Engineer: The target is a fibronectin type III domain from an uncultured Caudovirales phage.

Target sequence: MSAFALGLSLPFASFGAAALSPPTVAPVLTVNAFFASFTANLEWTASNKTTSPGFGYRVDLSINGGAFNEVASLSLDNLTYNDQQNGANGETYTYRVTPFNSAGDGVASNTASVILPGINP

Starting binder sequence: MSYLKKPFFWIDENGELILQSSDVELTLEEARKFIPPKATAITKEEFIEIAEKQGIDLYQFPELKELFQQ

Folding the sequences together gives this model.
């Protein structure tokens, strides 16, 4: 490729195009713990830039105050997530939702925590 | 404790108990926007009574015990 493609690529991108940046609106996150089905249902409000390239939501989980680890990456316009693998043993599950696009991670949501009880026979 | 803020207690149309929480303080009106539309808000005491009738032991874990004894 010529040096022209590196140093002067702005002419091809100058027709009103803005540089992509990550989403700037933090979702508001709530978790609903369903005590018979042992399900954490996450619901959040939409971020901005939802039509930008690579937009999605990453769901992270911290167990008993531990490190956050990704449990889902939702590349669609989803505002909910069901997590059914958790909580049966009284652990505290803390969730965080981060919108992202091809420019990187946006502003993360508040956290939300649940404890799911076990059933005694 | 993970439930340090004012949680909301609900029962859905099928009788399933729902404990709703967020680290953002919400009014009941705001919280209702995040819950199934046919769920009914109940008191903590009603939640406890129904849980006992359903065989759910709310006191088996320290974190749940602390929540329901506040």

Analyst: All structures and binding effects here come from computation rather than measurement.

Engineer: If the binder's Leu17 to Pro variant were made, would it lose grip on the target?

Analyst: No, its predicted grip tightens, and this becomes the parent sequence. Position 17, in the binder's second strand, keeps its backbone hydrogen bond with target Phe35, while binder Ile56 gains contact with target Ala36. Proline can still accept a hydrogen bond through its carbonyl, and its ring may hold the backbone in a suitable shape.

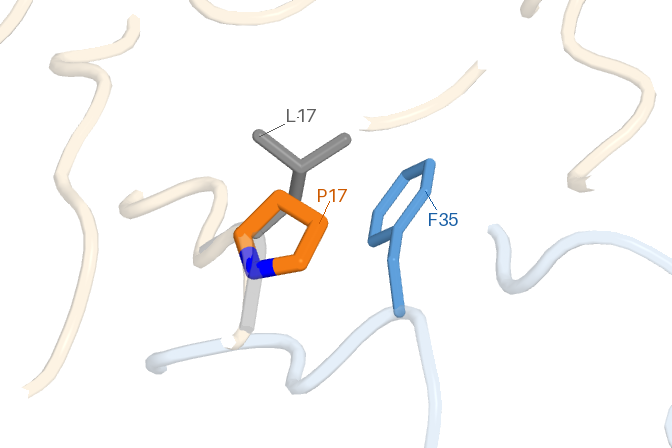
Leu17 to Pro beside target Phe35, with the old side chain gray, the new one orange and target residues blue. The close-ups each come from a single predicted structure, whose polar contacts are dashed; some don't hold up in repeat predictions, and the text doesn't count them.

Engineer: Evaluate Ile18 to Val with Leu19 to Val: better binder, worse binder, or equivalent?

Analyst: About equivalent in the prediction, so the parent sequence stays. Both are in the second strand. Val18 still lies against target Asn32 and Phe34, and Val19 keeps the backbone bond to target Ala33 and the contact with Phe35. Binder Phe68 gains contact with target Phe35, while binder Gln20 loses a hydrogen bond to target Asn32. Valine favors strands and seems large enough here.

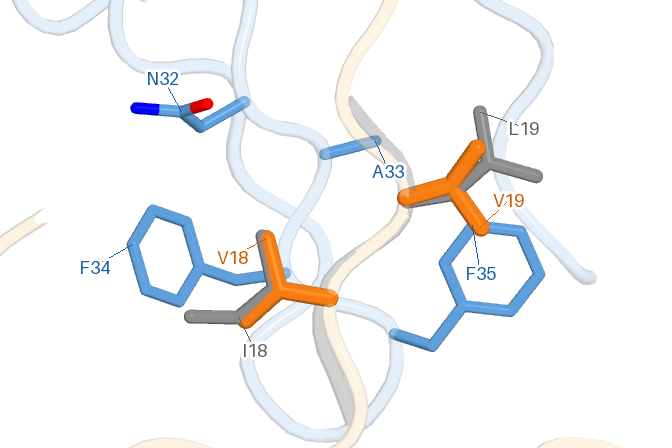
Ile18 to Val and Leu19 to Val, with target Asn32, Ala33, Phe34 and Phe35.

Engineer: Relative to the parent sequence, would Ile56 to Glu be expected to raise or lower binding?

Analyst: Lower it, most likely, so Ile56 stays. From a binder loop, isoleucine touches target Phe35, Ala36 and Pro117. Glutamate keeps Pro117 and reaches Phe38 but leaves the other two, and binder Phe61 loses target Gly118. A charged group is probably a poor cover for this nonpolar patch.

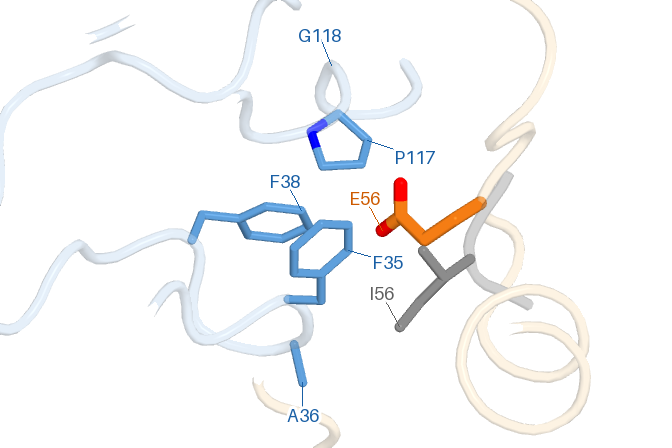
Ile56 to Glu among target Phe35, Ala36, Phe38 and Pro117.

Engineer: Summarise the binding consequence of Phe8 to Arg with Glu49 to Lys.

Analyst: Enhanced binding is predicted, and both join the parent sequence. Neither position, in the binder's first strand and second helix respectively, has a lasting target contact before or after. Elsewhere, binder Pro17 and Phe68 settle against target Phe35, and binder Gln20 loses its bond to target Asn32. Similar shifts brought no gain with the valines, so the contacts don't explain this result, and neither mutation can be singled out.

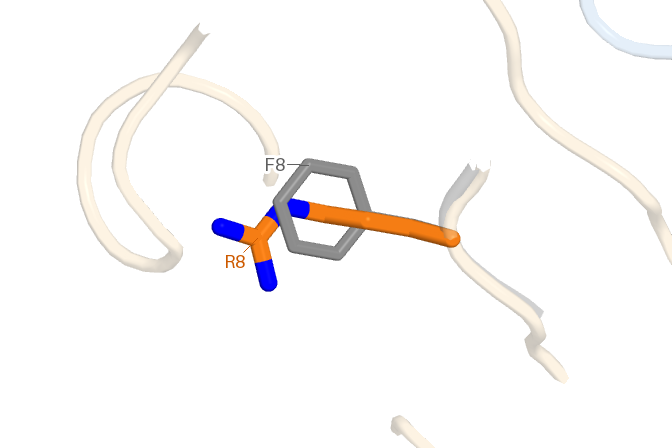
Phe8 to Arg, with no target residue near enough to draw.

Engineer: Would ordering Ile18 to Tyr with Val24 to Gln give me a better binder than I have now?

Analyst: No, a worse one is predicted, so neither is kept. Tyr18 touches target Asn32 and Phe34 as isoleucine did. Gln24, in the loop after the second strand, keeps target Asn110 and adds Val28. However, binder Glu16 loses its contact with target Ala36 and its hydrogen bonds to the backbone of Ala36 and Ser37. The bulky tyrosine may disturb that end of the strand, though this step doesn't separate the mutations.

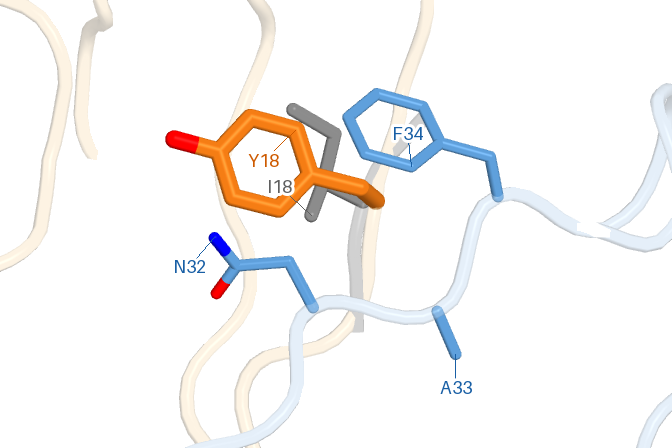
Ile18 to Tyr beside target Asn32, Ala33 and Phe34.

Engineer: Would a Phe47 to Gly variant lose grip on the target?

Analyst: Yes, its predicted grip loosens greatly, and it is discarded. Phe47 extends from the binder's second helix to rest on target Phe35. With glycine, the model finds no reliable placement for the binder. Removing the ring probably leaves a cavity beside Phe35, and glycine may also destabilize the helix.

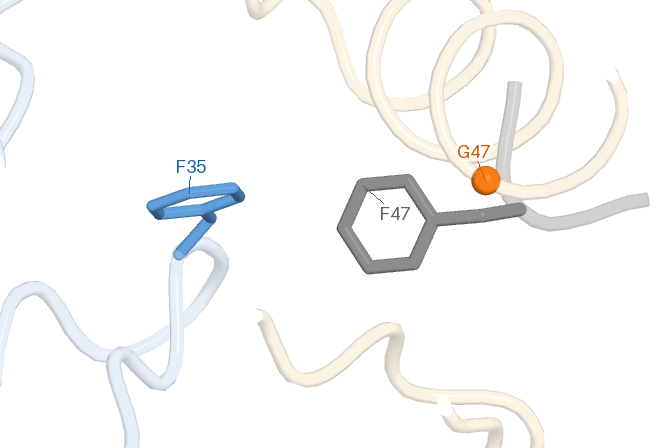
Phe47 to Gly next to target Phe35.

Engineer: How does Asp12 to Lys with Phe68 to Leu rate: better, worse, or equivalent?

Analyst: Far worse in the prediction, so the parent sequence stands. Position 12, in the first strand, only grazes target Phe34 with either side chain. Phe68, in the third helix, touches target Phe35, but leucine has no lasting contact. The binder also loses contacts with target Ala36, Ser37 and Gly118, while gaining some with Thr30 and Phe34. Either the charge reversal or the missing ring could be responsible.

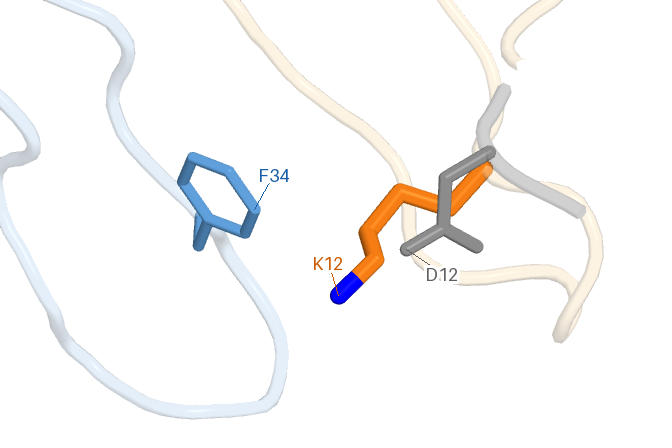
Asp12 to Lys near target Phe34.

Engineer: Should Glu16 to Asp with Ile35 to Met raise or lower binding?

Analyst: Neither; it would likely leave binding about unchanged, and the pair isn't adopted. At the start of the second strand, Asp16 preserves glutamate's hydrogen bonds to target Ala36 and Ser37 and adds one to the backbone of Phe35. In a binder loop, Met35 touches target Asn32 just as isoleucine does. Both seem to preserve the relevant chemistry. Binder Phe68 loses target Phe35 here too, so that contact appears dispensable.

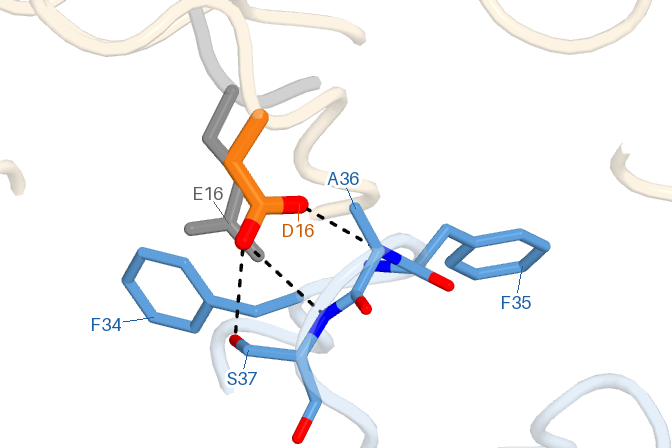
Glu16 to Asp beside target Phe34, Phe35, Ala36 and Ser37.

Engineer: What is the binding consequence of Ser21 to Ile with Val24 to Ala?

Analyst: Greatly reduced binding is predicted, and neither carries forward. Binder Ser21, in the second strand, pairs its backbone with target Val31 and also hydrogen bonds to the backbone of target Ser113. Isoleucine keeps the pairing and touches target Val114, but has no hydroxyl, and the Ser113 bond disappears. Ala24 only brushes target Val28 and Asn110, where valine sat against Asn110. Both losses may contribute.

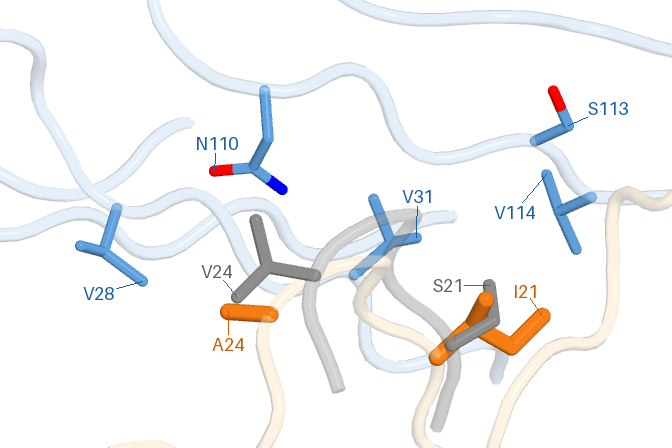
Ser21 to Ile and Val24 to Ala, with target Val28, Val31, Asn110, Ser113 and Val114.

Engineer: Would I get a better binder by ordering Ile35 to Met with Phe61 to Asp?

Analyst: No, a roughly equivalent one is predicted, so the parent sequence is unchanged. Met35 again keeps target Asn32. In a binder loop, Phe61 spreads over target Asn89, Gly90, Pro117 and Gly118, whereas aspartate touches only Gly90 and Ile115. That ring apparently contributes little despite its reach, perhaps because this edge is exposed enough for a charge to stay in water.

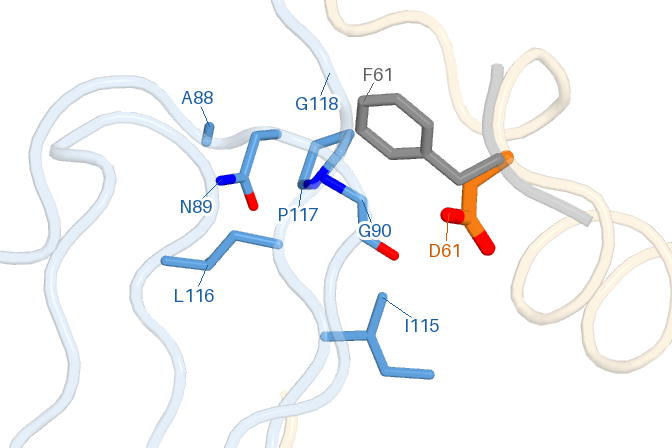
Phe61 to Asp near target Asn89, Gly90, Ile115, Pro117 and Gly118.

Engineer: If Leu19 to Pro were made, would the binder lose grip?

Analyst: Yes, its modelled grip loosens drastically, and Leu19 stays. Leucine pairs its backbone with target Ala33 and leans on Phe35; the proline variant has no dependable bound arrangement. Proline lacks the backbone NH and probably breaks the pairing in mid-strand, although position 17 accommodates it.

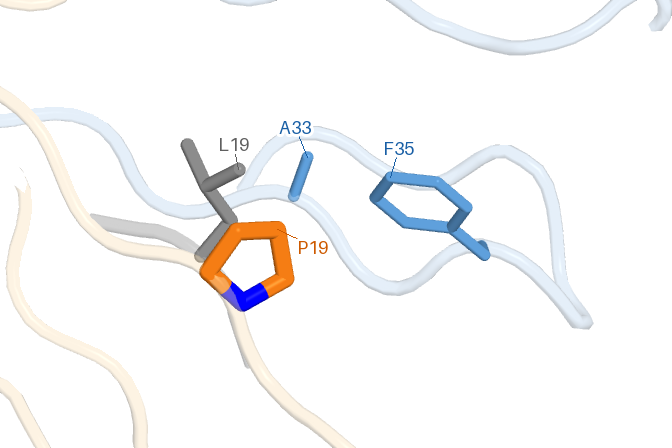
Leu19 to Pro beside target Ala33 and Phe35.

Engineer: Evaluate Tyr3 to Trp with Ile35 to Lys: better, worse, or equivalent?

Analyst: A worse binder is predicted, so both are dropped. In the binder's opening loop, Tyr3 touches target Thr92 and Ser113, while tryptophan shifts to Ser113 and Ile115. Lys35 loses the contact with target Asn32 that isoleucine and methionine both make. Binder Asp23 gains hydrogen bonds to target Ser113, but binder Glu16 and Pro17 lose packing against target Ser37 and Phe35, respectively. Position 35 may prefer a nonpolar residue, though tryptophan could share the blame.

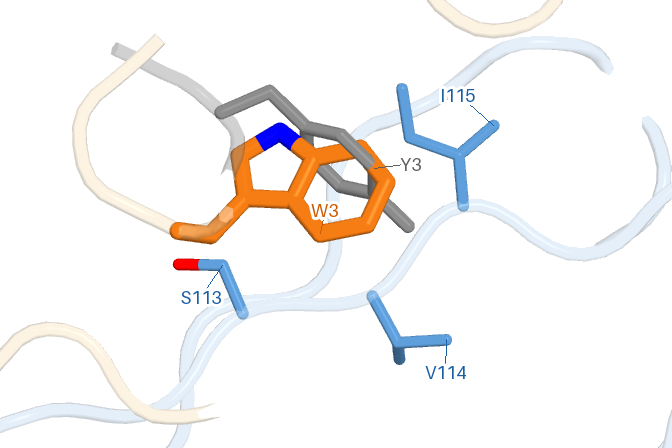
Tyr3 to Trp near target Ser113, Val114 and Ile115, with the old binder laid onto the new pose.

Engineer: Would Glu16 to Lys with Leu19 to Trp be expected to raise or lower binding?

Analyst: Lower it sharply, most likely, so the parent sequence holds. No convincing complex emerges. Glu16 accepts hydrogen bonds around target Ala36 and Ser37, a job lysine's amine cannot do. Tryptophan may also be too large for Leu19's place beside target Phe35. Either could be enough.

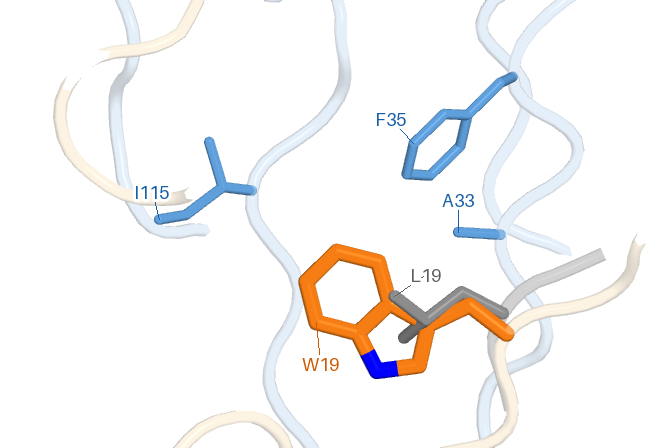
Leu19 to Trp with target Ala33, Phe35 and Ile115.

Engineer: Summarise what Leu19 to Tyr with Phe47 to Leu does to binding.

Analyst: The prediction is greatly reduced binding, and neither is retained. Both original side chains touch target Phe35, and with these replacements the binder's position becomes uncertain. Moving the aromatic ring from 47 to 19 evidently doesn't preserve the fit. Crowding at 19 would be consistent with the valine and tryptophan results, but the loss of Phe47 could matter as much.

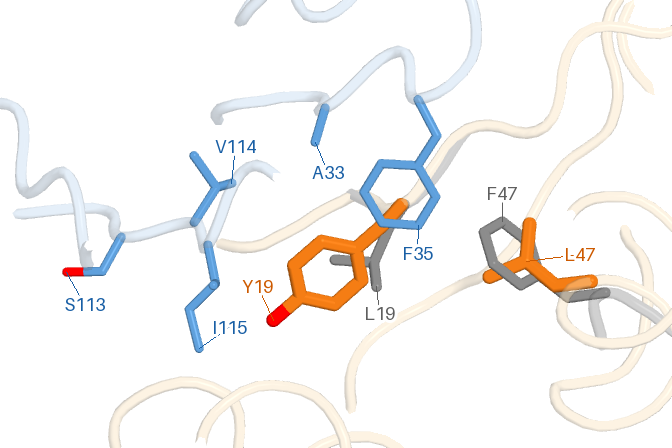
Leu19 to Tyr and Phe47 to Leu, with target Ala33, Phe35, Ser113, Val114 and Ile115.

Engineer: Would ordering Phe47 to Met with Leu64 to Thr improve on my current binder?

Analyst: No, the predicted binder is worse, so both are set aside. Phe47 and third-helix Leu64 both contact target Phe35. Met47 makes no lasting target contact, and Thr64 just skims target Ile115. New backbone hydrogen bonds, from binder Gly55 and Asp57 to target Asn120 and Gly118, apparently don't compensate for the thinner nonpolar cover on Phe35.

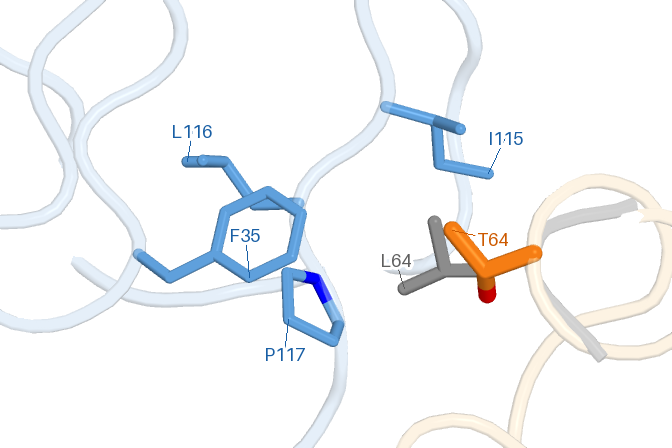
Leu64 to Thr near target Phe35, Ile115, Leu116 and Pro117.

Engineer: With Val24 to Glu and the binder's Phe34 to Leu, would the grip loosen?

Analyst: No, it is predicted to tighten, and both enter the parent sequence. Glu24 keeps target Asn110 and adds Val28. Leu34, in a binder loop, retains phenylalanine's contacts with target Thr30, Glu43, Trp44 and Thr45 and its backbone bond to Asn32, adding Val28 and a backbone bond to Thr30. Binder Gln20 regains its bond to target Asn32, and binder Asp12 meets target Phe34, though binder Pro17 loses packing on target Phe35. The smaller leucine may let the loop sit closer, but neither mutation is tested alone.

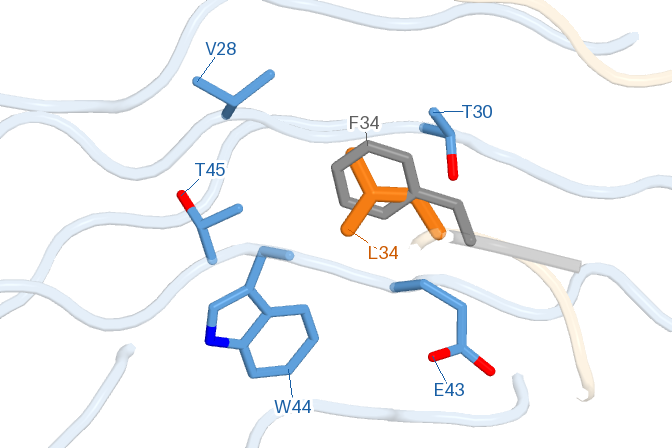
Binder Phe34 to Leu against target Val28, Thr30, Glu43, Trp44 and Thr45.

Engineer: Which design is best overall?

Analyst: That one, combining Phe8 to Arg, Leu17 to Pro, Val24 to Glu, Phe34 to Leu and Glu49 to Lys. It is predicted to bind far better than the start, with a confidently modelled interface.

Final sequence: MSYLKKPRFWIDENGEPILQSSDEELTLEEARKLIPPKATAITKEEFIKIAEKQGIDLYQFPELKELFQQ

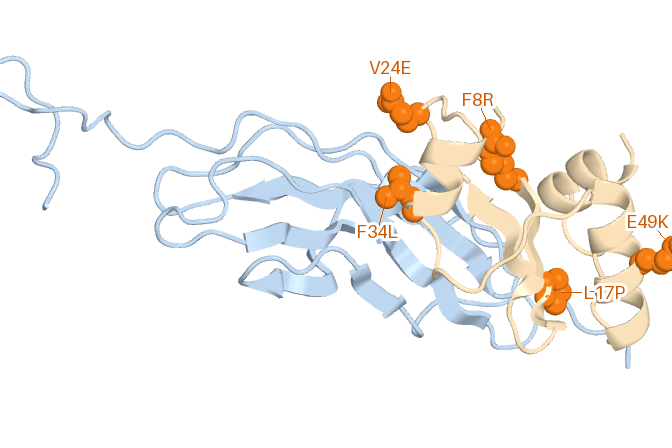
The final complex, with the target pale blue, the binder pale orange and side chains that differ from the start as orange spheres.

Engineer: What does this target want from a binder?

Analyst: The predictions favor a strand whose backbone pairs with target Val31, Ala33 and Phe35 through binder positions 21, 19 and 17. Along it, they favor an acidic residue at 16, proline at 17, modest aliphatic side chains at 18 and 19, and serine at 21. They also favor nonpolar cover for target Phe35 from binder Phe47, Ile56 and Leu64. In the loops, Glu24 and Leu34 are favored as a pair, with isoleucine or methionine at 35, while 61 appears tolerant.

The clearest things to avoid are proline at 19, glycine at 47 and glutamate at 56. Paired mutations also caution against large aromatics at 18 or 19, lysine at 12, 16 or 35, losing the hydroxyl at 21, and smaller side chains at 47 or 64.